A minibinder for DdrOC, one mutation at a time

The starting design is a helical minibinder of 92 residues, modelled against a largely helical surface of its target, the bacterial HTH-type transcriptional regulator DdrOC. All the structures and outcomes described here are computed predictions, and none comes from an experiment.

Target sequence: MSEQLREAIARFLAELRARRQWTLRELAERSGLSIAYVSELEHARKLPTLEALAQLAQAYEVSLADFLRALAARLDGRDASEPACSAGADLDEDERAELERYCAYLRWRRAYRAGTSERG

Starting design: SEQEEEEEYYDFARDGLSNGYMSFDDLFDFVRENEGDEEIAGQILDLLRVAEDLYNTGRPDLRFLASYIVALLIALRRELFREFVRRVRAAQ

Folding the sequences together gives this model.
Amino acid sequence: MSEQLREAIARFLAELRARRQWTLRELAERSGLSIAYVSELEHARKLPTLEALAQLAQAYEVSLADFLRALAARLDGRDASEPACSAGADLDEDERAELERYCAYLRWRRAYRAGTSERG
Amino acid sequence: SEQEEEEEYYDFARDGLSNGYMSFDDLFDFVRENEGDEEIAGQILDLLRVAEDLYNTGRPDLRFLASYIVALLIALRRELFREFVRRVRAAQ
Repeated sequence: MSEQLREAIARFLAELRARRQWTLRELAERSGLSIAYVSELEHARKLPTLEALAQLAQAYEVSLADFLRALAARLDGRDASEPACSAGADLDEDERAELERYCAYLRWRRAYRAGTSERG
Repeated sequence: SEQEEEEEYYDFARDGLSNGYMSFDDLFDFVRENEGDEEIAGQILDLLRVAEDLYNTGRPDLRFLASYIVALLIALRRELFREFVRRVRAAQ
């Protein structure tokens, strides 16, 4: 079991909920998960089951596949080093890490907005 | 327990993929051949495609997530994948 994955999922879920300005209760109601279970996920106490991930994706009105792609983009920006864009060649290590985190955020935000904008 | 079962399938997926005892193509082929419901098969294949894309990045965190997705799918659809798991273990 990986503590790193639990932490990444917890941060991802907390960021999504904060963006919607939902309480834990509201997320629990929309997903059909208990408040306790959602809290455990957001505190990195548990890894979600696939069914729980699907219920969370449904609450955010995106496919499970897109939900997992967004999670992966968040992981990529946390620990993995990716080539910065060509404009980032002059940046030091800390600046590159920050740029990569922001790029991961923008990719996530684009995917999230695409899922919500189709509802009209 | 479900936690122990998921950990066993995670080890199976991680080891099978890293050692070459199974591939994503093996998983795709198995699902296509053994899941008769086209909608369900499509959903499983879409998730396997995500896992394959993550695994092929070569990044340790993304490979970890990819192996976990495969393990979760096997655990969720245990009856479907039972023969697959048996065949891979027998080939070791």

The binder sits on the target through its third and fourth helices. From helix 3, Leu47, Val50 and Leu54 lie along the target's Leu64, Ala65, Arg69 and Ala72, and Arg59 in the following loop forms a salt bridge with target Asp76. From helix 4, Leu62, Leu65 and Ile69 cover target Leu68, Ala72 and Leu75, while Phe64 and Tyr68 reach target Ser2, Leu5 and Leu47. The binder's Leu72, Leu73 and Leu76 gather around target Leu50.

Each mutant is made from the working design, meaning the best so far, and compared with it. All mutations are in the binder, and only improvements are carried forward.

Q: Does glutamine in place of Glu52 reduce predicted binding to the target?

A: No, predicted binding holds. This helix 3 position makes no lasting contact with the target as either residue, so its negative charge seems to matter little to the interface. The starting design remains the working design.

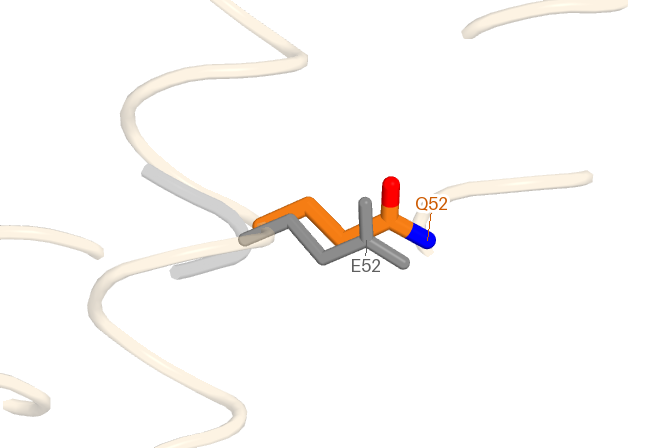
Glutamine (orange) in place of Glu52 (gray), with no target residue near enough to appear in the blue used for the target in close-ups. The close-ups each come from a single predicted structure, whose polar contacts are dashed; the description keeps to bonds found in a majority of the models.

Q: Is the mutant with leucine in place of Glu6 expected to bind less well than the working design?

A: No, it is expected to bind far better. Glutamate at this helix 1 position only grazes target Thr49, whereas leucine rests against Leu47 in the same target loop. Its neighbours engage too: binder Glu2 meets target Thr49, Gln3 meets target Lys46, and Glu7 forms a salt bridge with target Arg6. Binder Val50, Phe64 and Leu73 lose touch with target Ala65, Leu5 and Leu50, respectively. Pairing two hydrophobic side chains probably anchors helix 1 well enough to outweigh those losses. Leu6 joins the working design.

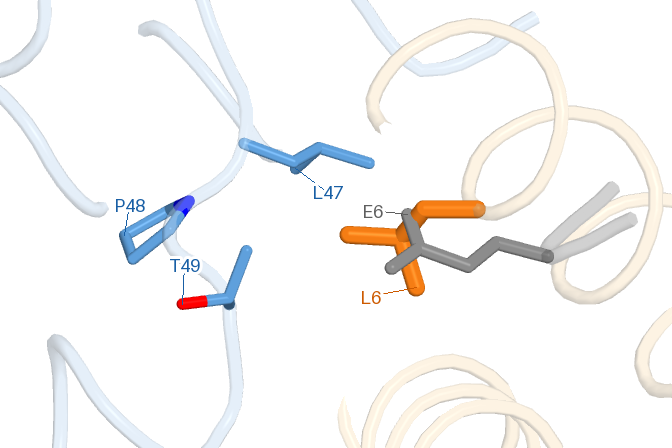
Leucine in place of Glu6, beside target Leu47, Pro48 and Thr49.

Q: Is the mutant with tryptophan in place of Glu7 likely to gain or lose affinity?

A: It is predicted to lose a great deal. Glu7, on helix 1, hydrogen bonds to target Ser2 and pairs with the positive charge of target Arg6. Tryptophan gives up both to lie against target Ser2 and Leu47. A few contacts form elsewhere, but binder Glu2, Leu6 and Tyr10 part from target Thr49, Leu47 and Ser2. The large ring may crowd helix 1 out of position, on top of removing the charge. Glu7 stays.

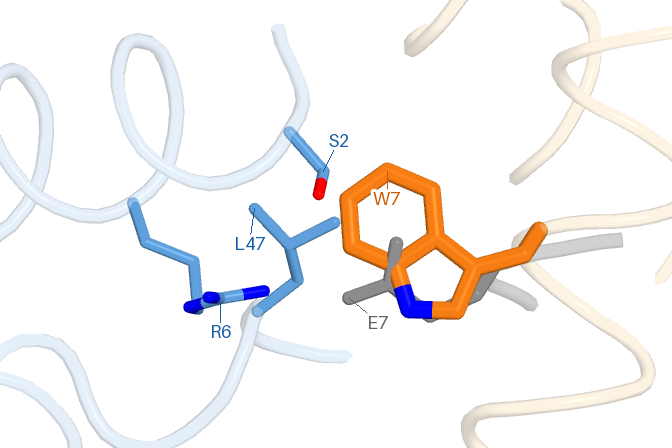
Tryptophan in place of Glu7, with target Ser2, Arg6 and Leu47.

Q: Does glutamine in place of Glu7 reduce predicted binding?

A: Yes, predicted binding falls. Glutamine keeps the hydrogen bond to target Ser2 but cannot form the salt bridge with target Arg6. Binder Tyr10 also leaves target Ser2 and Leu5, and Tyr68 leaves target Leu53. Because glutamine is nearly the same shape as glutamate, the result points to the charge as the useful feature. The working design keeps Glu7.

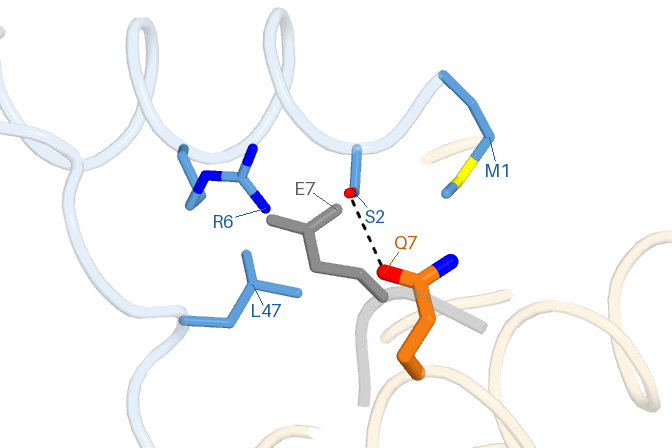
Glutamine in place of Glu7, with target Met1, Ser2, Arg6 and Leu47.

Q: With tyrosine in place of Arg77, is the mutant predicted to bind less well than the working design?

A: No, it is predicted to bind better. The position lies in a loop just past helix 4, and neither residue is consistently in touch with the target, so the contacts do not explain the gain. Tyr77 is carried forward alongside Leu6.

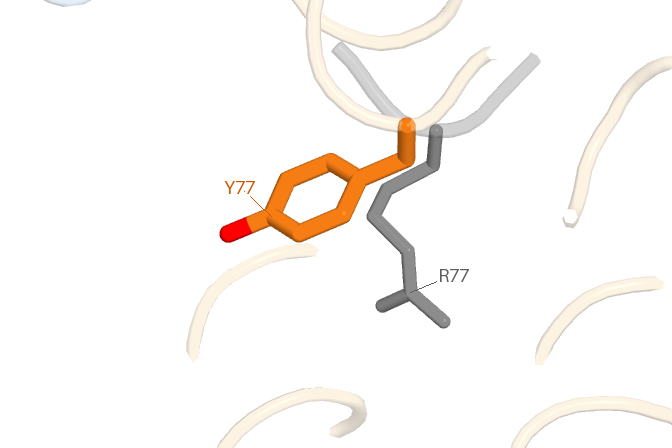
Tyrosine in place of Arg77, with no target residue close enough to draw.

Q: Is tyrosine's neighbour, with histidine in place of Leu76, likely to raise or lower affinity?

A: The mutation is predicted to raise it. At the end of helix 4, Leu76 lies against target Leu50 and Glu51. Histidine keeps only the contact with Leu50, and binder Leu47 loses its own contact with that target residue. A more polar side chain may suit a spot near a glutamate, but no new contact accounts for the improvement. The working design now carries Leu6, His76 and Tyr77.

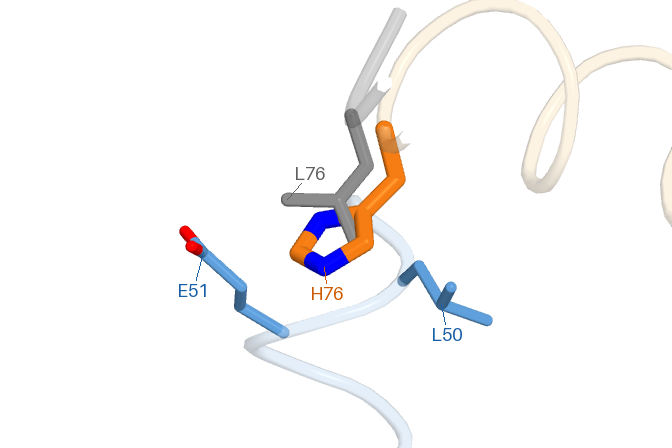
Histidine in place of Leu76, beside target Leu50 and Glu51.

Q: Does isoleucine in place of Val50 weaken modelled binding?

A: No, modelled binding holds. Val50, on helix 3, rests against target Arg69, and isoleucine, one carbon larger, also reaches target Ala65. There appears to be room for the extra carbon but little reward for it, so Val50 stays.

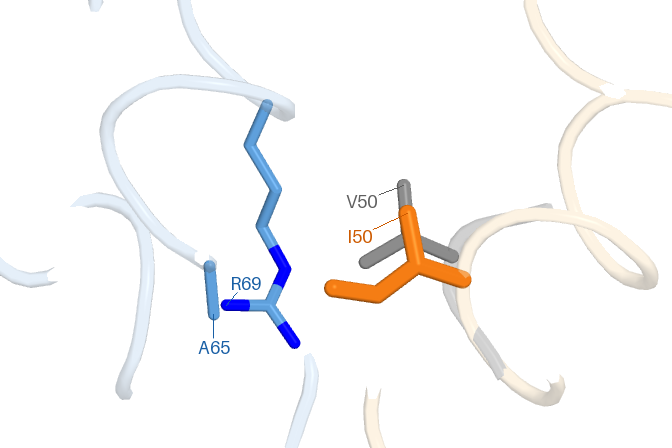
Isoleucine in place of Val50, with target Ala65 and Arg69.

Q: Is the mutant with serine in place of Glu2 expected to bind less well than the working design?

A: No, it is expected to bind about as well. Glu2, at the start of helix 1, leans on target Thr49, while the shorter serine finds no regular partner. That contact therefore seems dispensable by itself. The mutation is not kept.

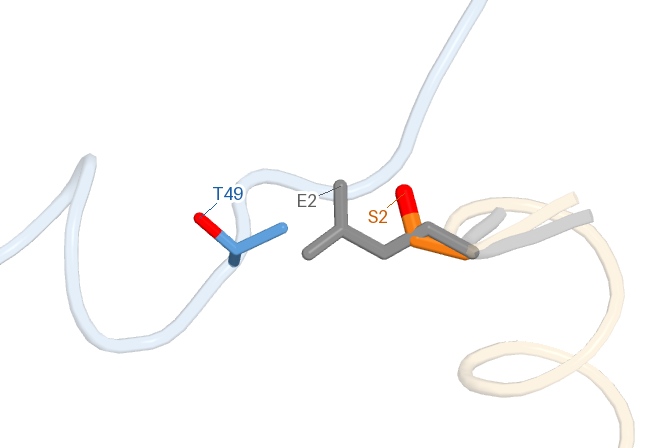
Serine in place of Glu2, near target Thr49.

Q: Is the mutant with valine in place of Ile69 likely to gain or lose affinity?

A: Likely neither, as computed affinity holds. Both residues reach from helix 4 to target Leu68. Valine is a carbon smaller but apparently preserves enough of this hydrophobic contact. Ile69 remains.

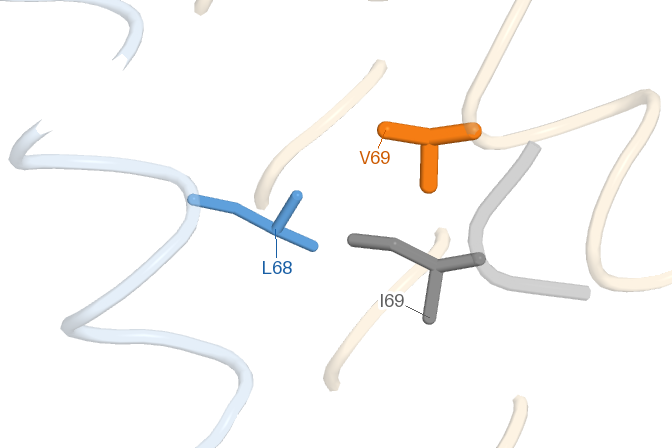
Valine in place of Ile69, beside target Leu68.

Q: Does tyrosine in place of Ile69 reduce predicted binding?

A: No, predicted binding is about the same. Tyrosine keeps the contact with target Leu68, hydrogen bonds to that residue's backbone and extends to target Leu71. The additions may only repay the cost of fitting in a larger, partly polar group. The position appears tolerant of size, and the working design keeps Ile69.

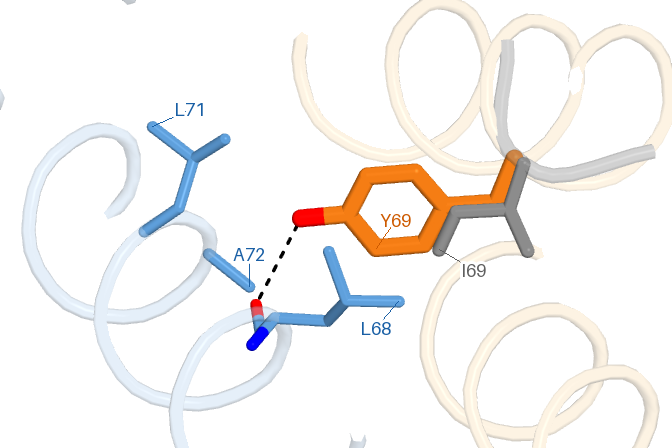
Tyrosine in place of Ile69, with target Leu68, Leu71 and Ala72.

Q: With lysine in place of Gln3, is the mutant predicted to bind less well than the working design?

A: Yes, it is predicted to bind less well. Gln3, on helix 1, lies along target Lys46 and hydrogen bonds to the backbone of target Leu47. Lysine touches target Thr49 instead and brings its positive charge near that of Lys46. Binder Leu6 loses target Leu47, and Glu7 loses its bonds to target Ser2 and Arg6. Repulsion and the missing backbone bond plausibly unsettle the helix together. Gln3 stays.

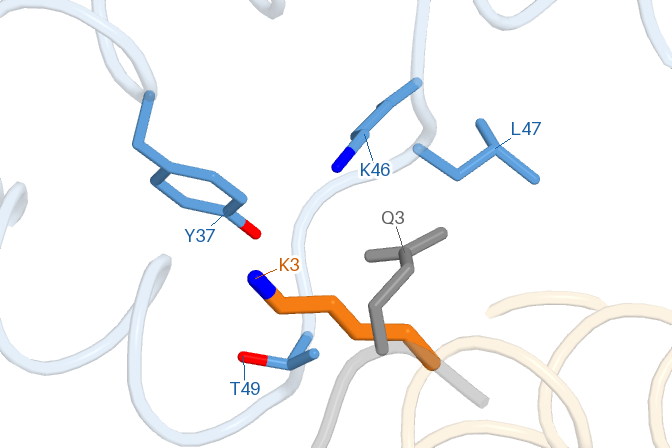
Lysine in place of Gln3, with target Tyr37, Lys46, Leu47 and Thr49.

Q: Is the mutant with aspartate in place of Leu54 likely to gain or lose affinity?

A: It is predicted to lose affinity. Leu54, on helix 3, covers target Ala72, which aspartate hardly reaches. Binder Val50 gains target Leu68 and Arg59 gains a hydrogen bond to the backbone of target Asp76, while binder Leu72 loses target Leu53. A short, charged side chain is probably a poor partner for alanine's nonpolar methyl group. Leu54 is retained.

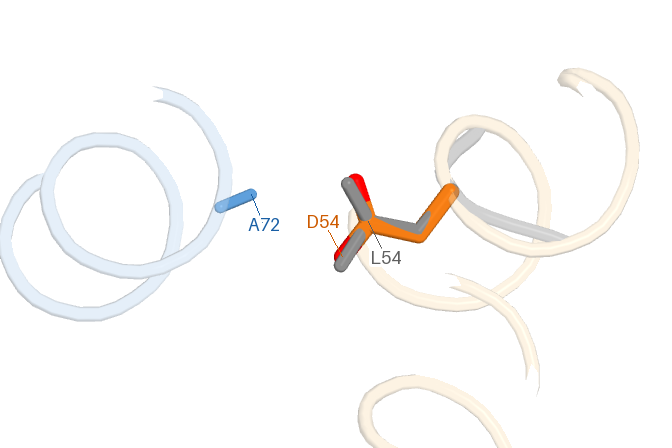
Aspartate in place of Leu54 near target Ala72, with the old binder laid onto the new pose.

Q: Does asparagine in place of the binder's Leu47 reduce predicted binding?

A: Yes, predicted binding drops sharply. This helix 3 leucine sits against target Leu64 and Ala65, whereas asparagine only brushes those two and target Leu68. Leucine and asparagine are fairly close in size, which suggests that this patch needs hydrophobic character that an amide cannot supply. The leucine stays.

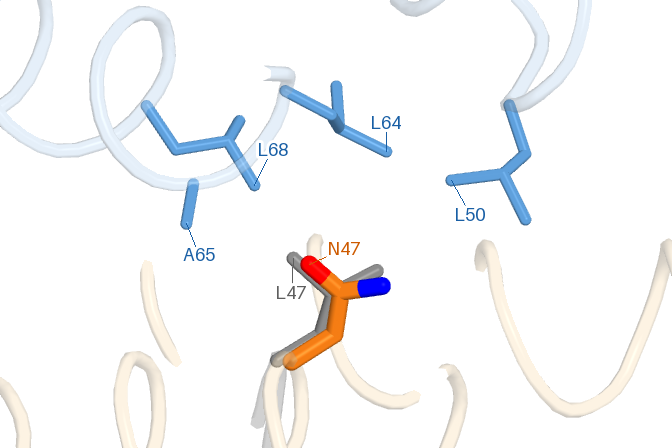
Asparagine in place of binder Leu47, with target Leu50, Leu64, Ala65 and Leu68.

Q: Is the mutant with serine in place of Asp11 expected to bind less well than the working design?

A: No, it is expected to bind about as well. Either residue at this helix 1 position makes only glancing contact with target Met1, so the acidic group seems to contribute little. The working design is unchanged.

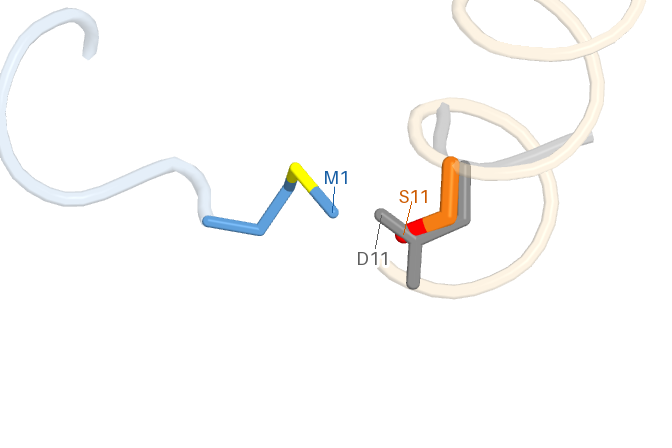
Serine in place of Asp11, near target Met1.

Q: Is tyrosine in place of Arg59 likely to raise or lower affinity?

A: Likely neither, as predicted affinity holds. From the loop between helices 3 and 4, Arg59 lies against target Asp76 and forms a salt bridge with it. Tyrosine makes no persistent contact with the target. The bridge may be worth little because water competes for charges at the edge of an interface. Arg59 remains.

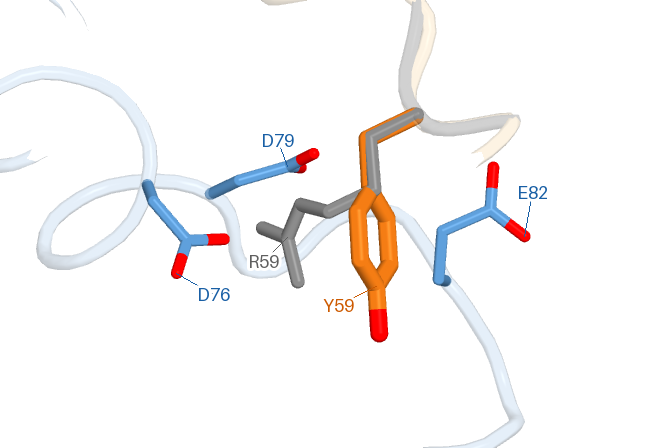
Tyrosine in place of Arg59 near target Asp76, Asp79 and Glu82, with the old binder overlaid on the new pose.

Q: Does phenylalanine in place of Leu6 weaken modelled binding?

A: Yes, modelled binding weakens. Leucine sits snugly on target Leu47, but phenylalanine only skims it. Binder Glu2 loses target Thr49, and Gln3 loses both target Lys46 and its hydrogen bond to the target backbone. Since leucine outdoes both glutamate and phenylalanine, the site seems to need a suitable shape as well as a hydrophobic surface. Leu6 stays.

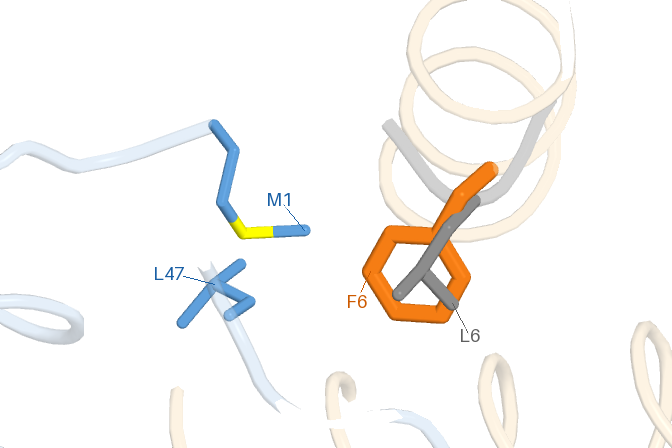
Phenylalanine in place of Leu6 near target Met1 and Leu47, with the old binder overlaid on the new pose.

Q: With glutamine in place of Leu72, is the mutant predicted to bind less well than the working design?

A: Yes, it is predicted to bind far less well. Leu72, on helix 4, nestles among target Thr49, Leu50 and Leu53. Glutamine keeps the first two and hydrogen bonds to the backbone of target Pro48 and Leu50, but lets go of Leu53. Binder Glu2, Gln3 and Leu6 also lose their contacts with target Thr49, Lys46 and Leu47. The new hydrogen bonds apparently cannot make up for poorer hydrophobic packing and a loosened helix 1. Leu72 is retained.

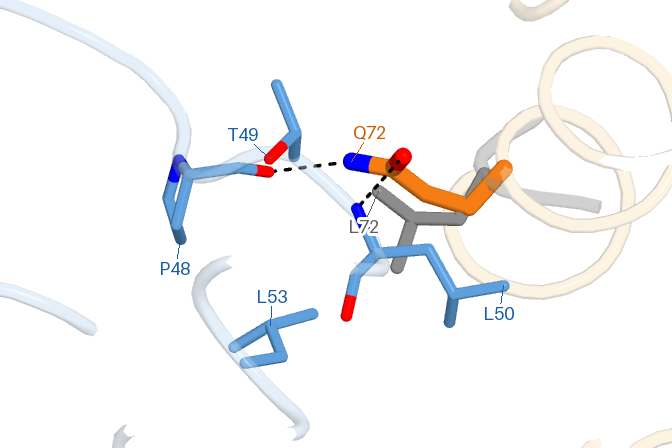
Glutamine in place of Leu72, with target Pro48, Thr49, Leu50 and Leu53.

Q: Is the mutant with leucine in place of Tyr10 likely to gain or lose affinity?

A: Likely neither, as computed affinity holds. Tyr10, on helix 1, covers target Ser2 and Leu5, while leucine makes only faint contact with those and target Leu47. Binder Phe64 picks up target Ser2 and Leu5, and Gln3 settles against target Leu47, which may compensate. Tyr10 stays.

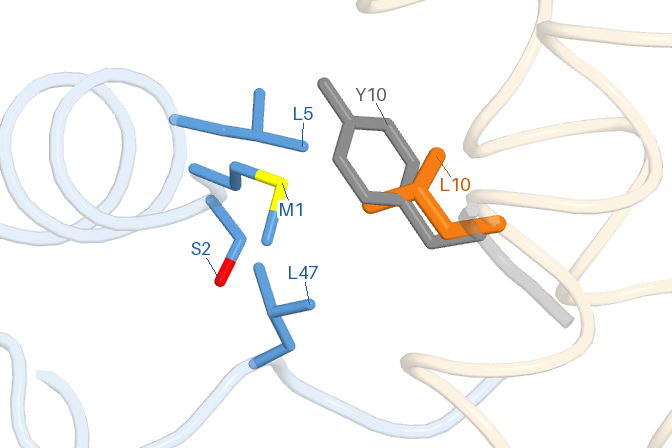
Leucine in place of Tyr10, with target Met1, Ser2, Leu5 and Leu47.

Q: Does aspartate in place of Gln3 reduce predicted binding?

A: Yes, predicted binding falls. Aspartate lacks glutamine's hydrogen bond to the backbone of target Leu47 and only grazes target Arg45, Lys46 and Leu47. Binder Glu2, Leu6 and Tyr10 separate from target Thr49, Leu47 and Ser2. A negative charge might seem suited to this basic stretch, yet both aspartate and lysine fare worse, so glutamine's reach and hydrogen bond probably matter more than charge. Gln3 stays.

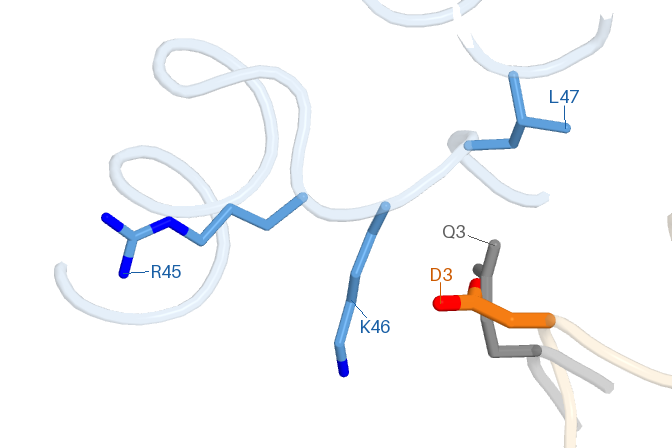
Aspartate in place of Gln3, with target Arg45, Lys46 and Leu47.

The best design overall has leucine in place of Glu6, histidine in place of Leu76 and tyrosine in place of Arg77. It is predicted to bind far better than the starting design, and its interface is modelled with confidence.

Final design: SEQEELEEYYDFARDGLSNGYMSFDDLFDFVRENEGDEEIAGQILDLLRVAEDLYNTGRPDLRFLASYIVALLIAHYRELFREFVRRVRAAQ

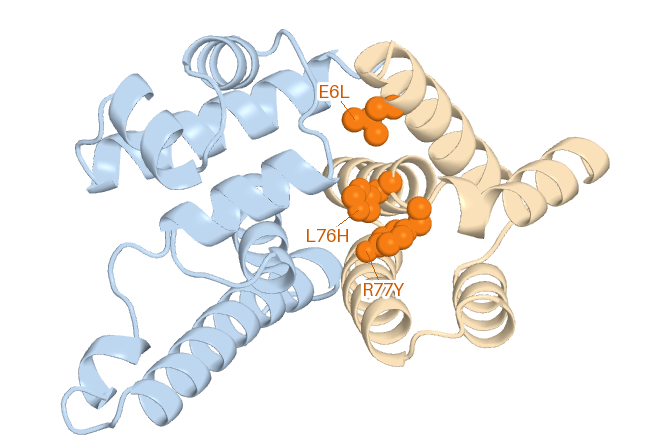
The whole final complex, with the target pale blue, the binder pale orange and the side chains of binder Leu6, His76 and Tyr77 as orange spheres.

Q: What does this target want from a binder?

A: The predictions favor hydrophobic anchors on three helices: binder Leu6 on target Leu47, binder Leu47 on target Leu64 and Ala65, Leu54 on target Ala72, and Leu72 among target Thr49, Leu50 and Leu53. Beside Leu6 they favor two polar residues, a glutamine at position 3 that reaches the target backbone and a glutamate at position 7 that pairs with target Arg6. They also prefer His76 and Tyr77 in the binder, for reasons the contacts leave unclear. Binder positions 2, 10, 11, 50, 52, 59 and 69 tolerate the mutations tried.

The predictions weigh most heavily against a polar amide at binder position 47 or 72 and tryptophan at 7. They also disfavor aspartate at 54, glutamate or phenylalanine at 6, lysine or aspartate at 3, and loss of the negative charge at 7. The designs they favor keep the leucines closely packed and helix 1 seated against the target.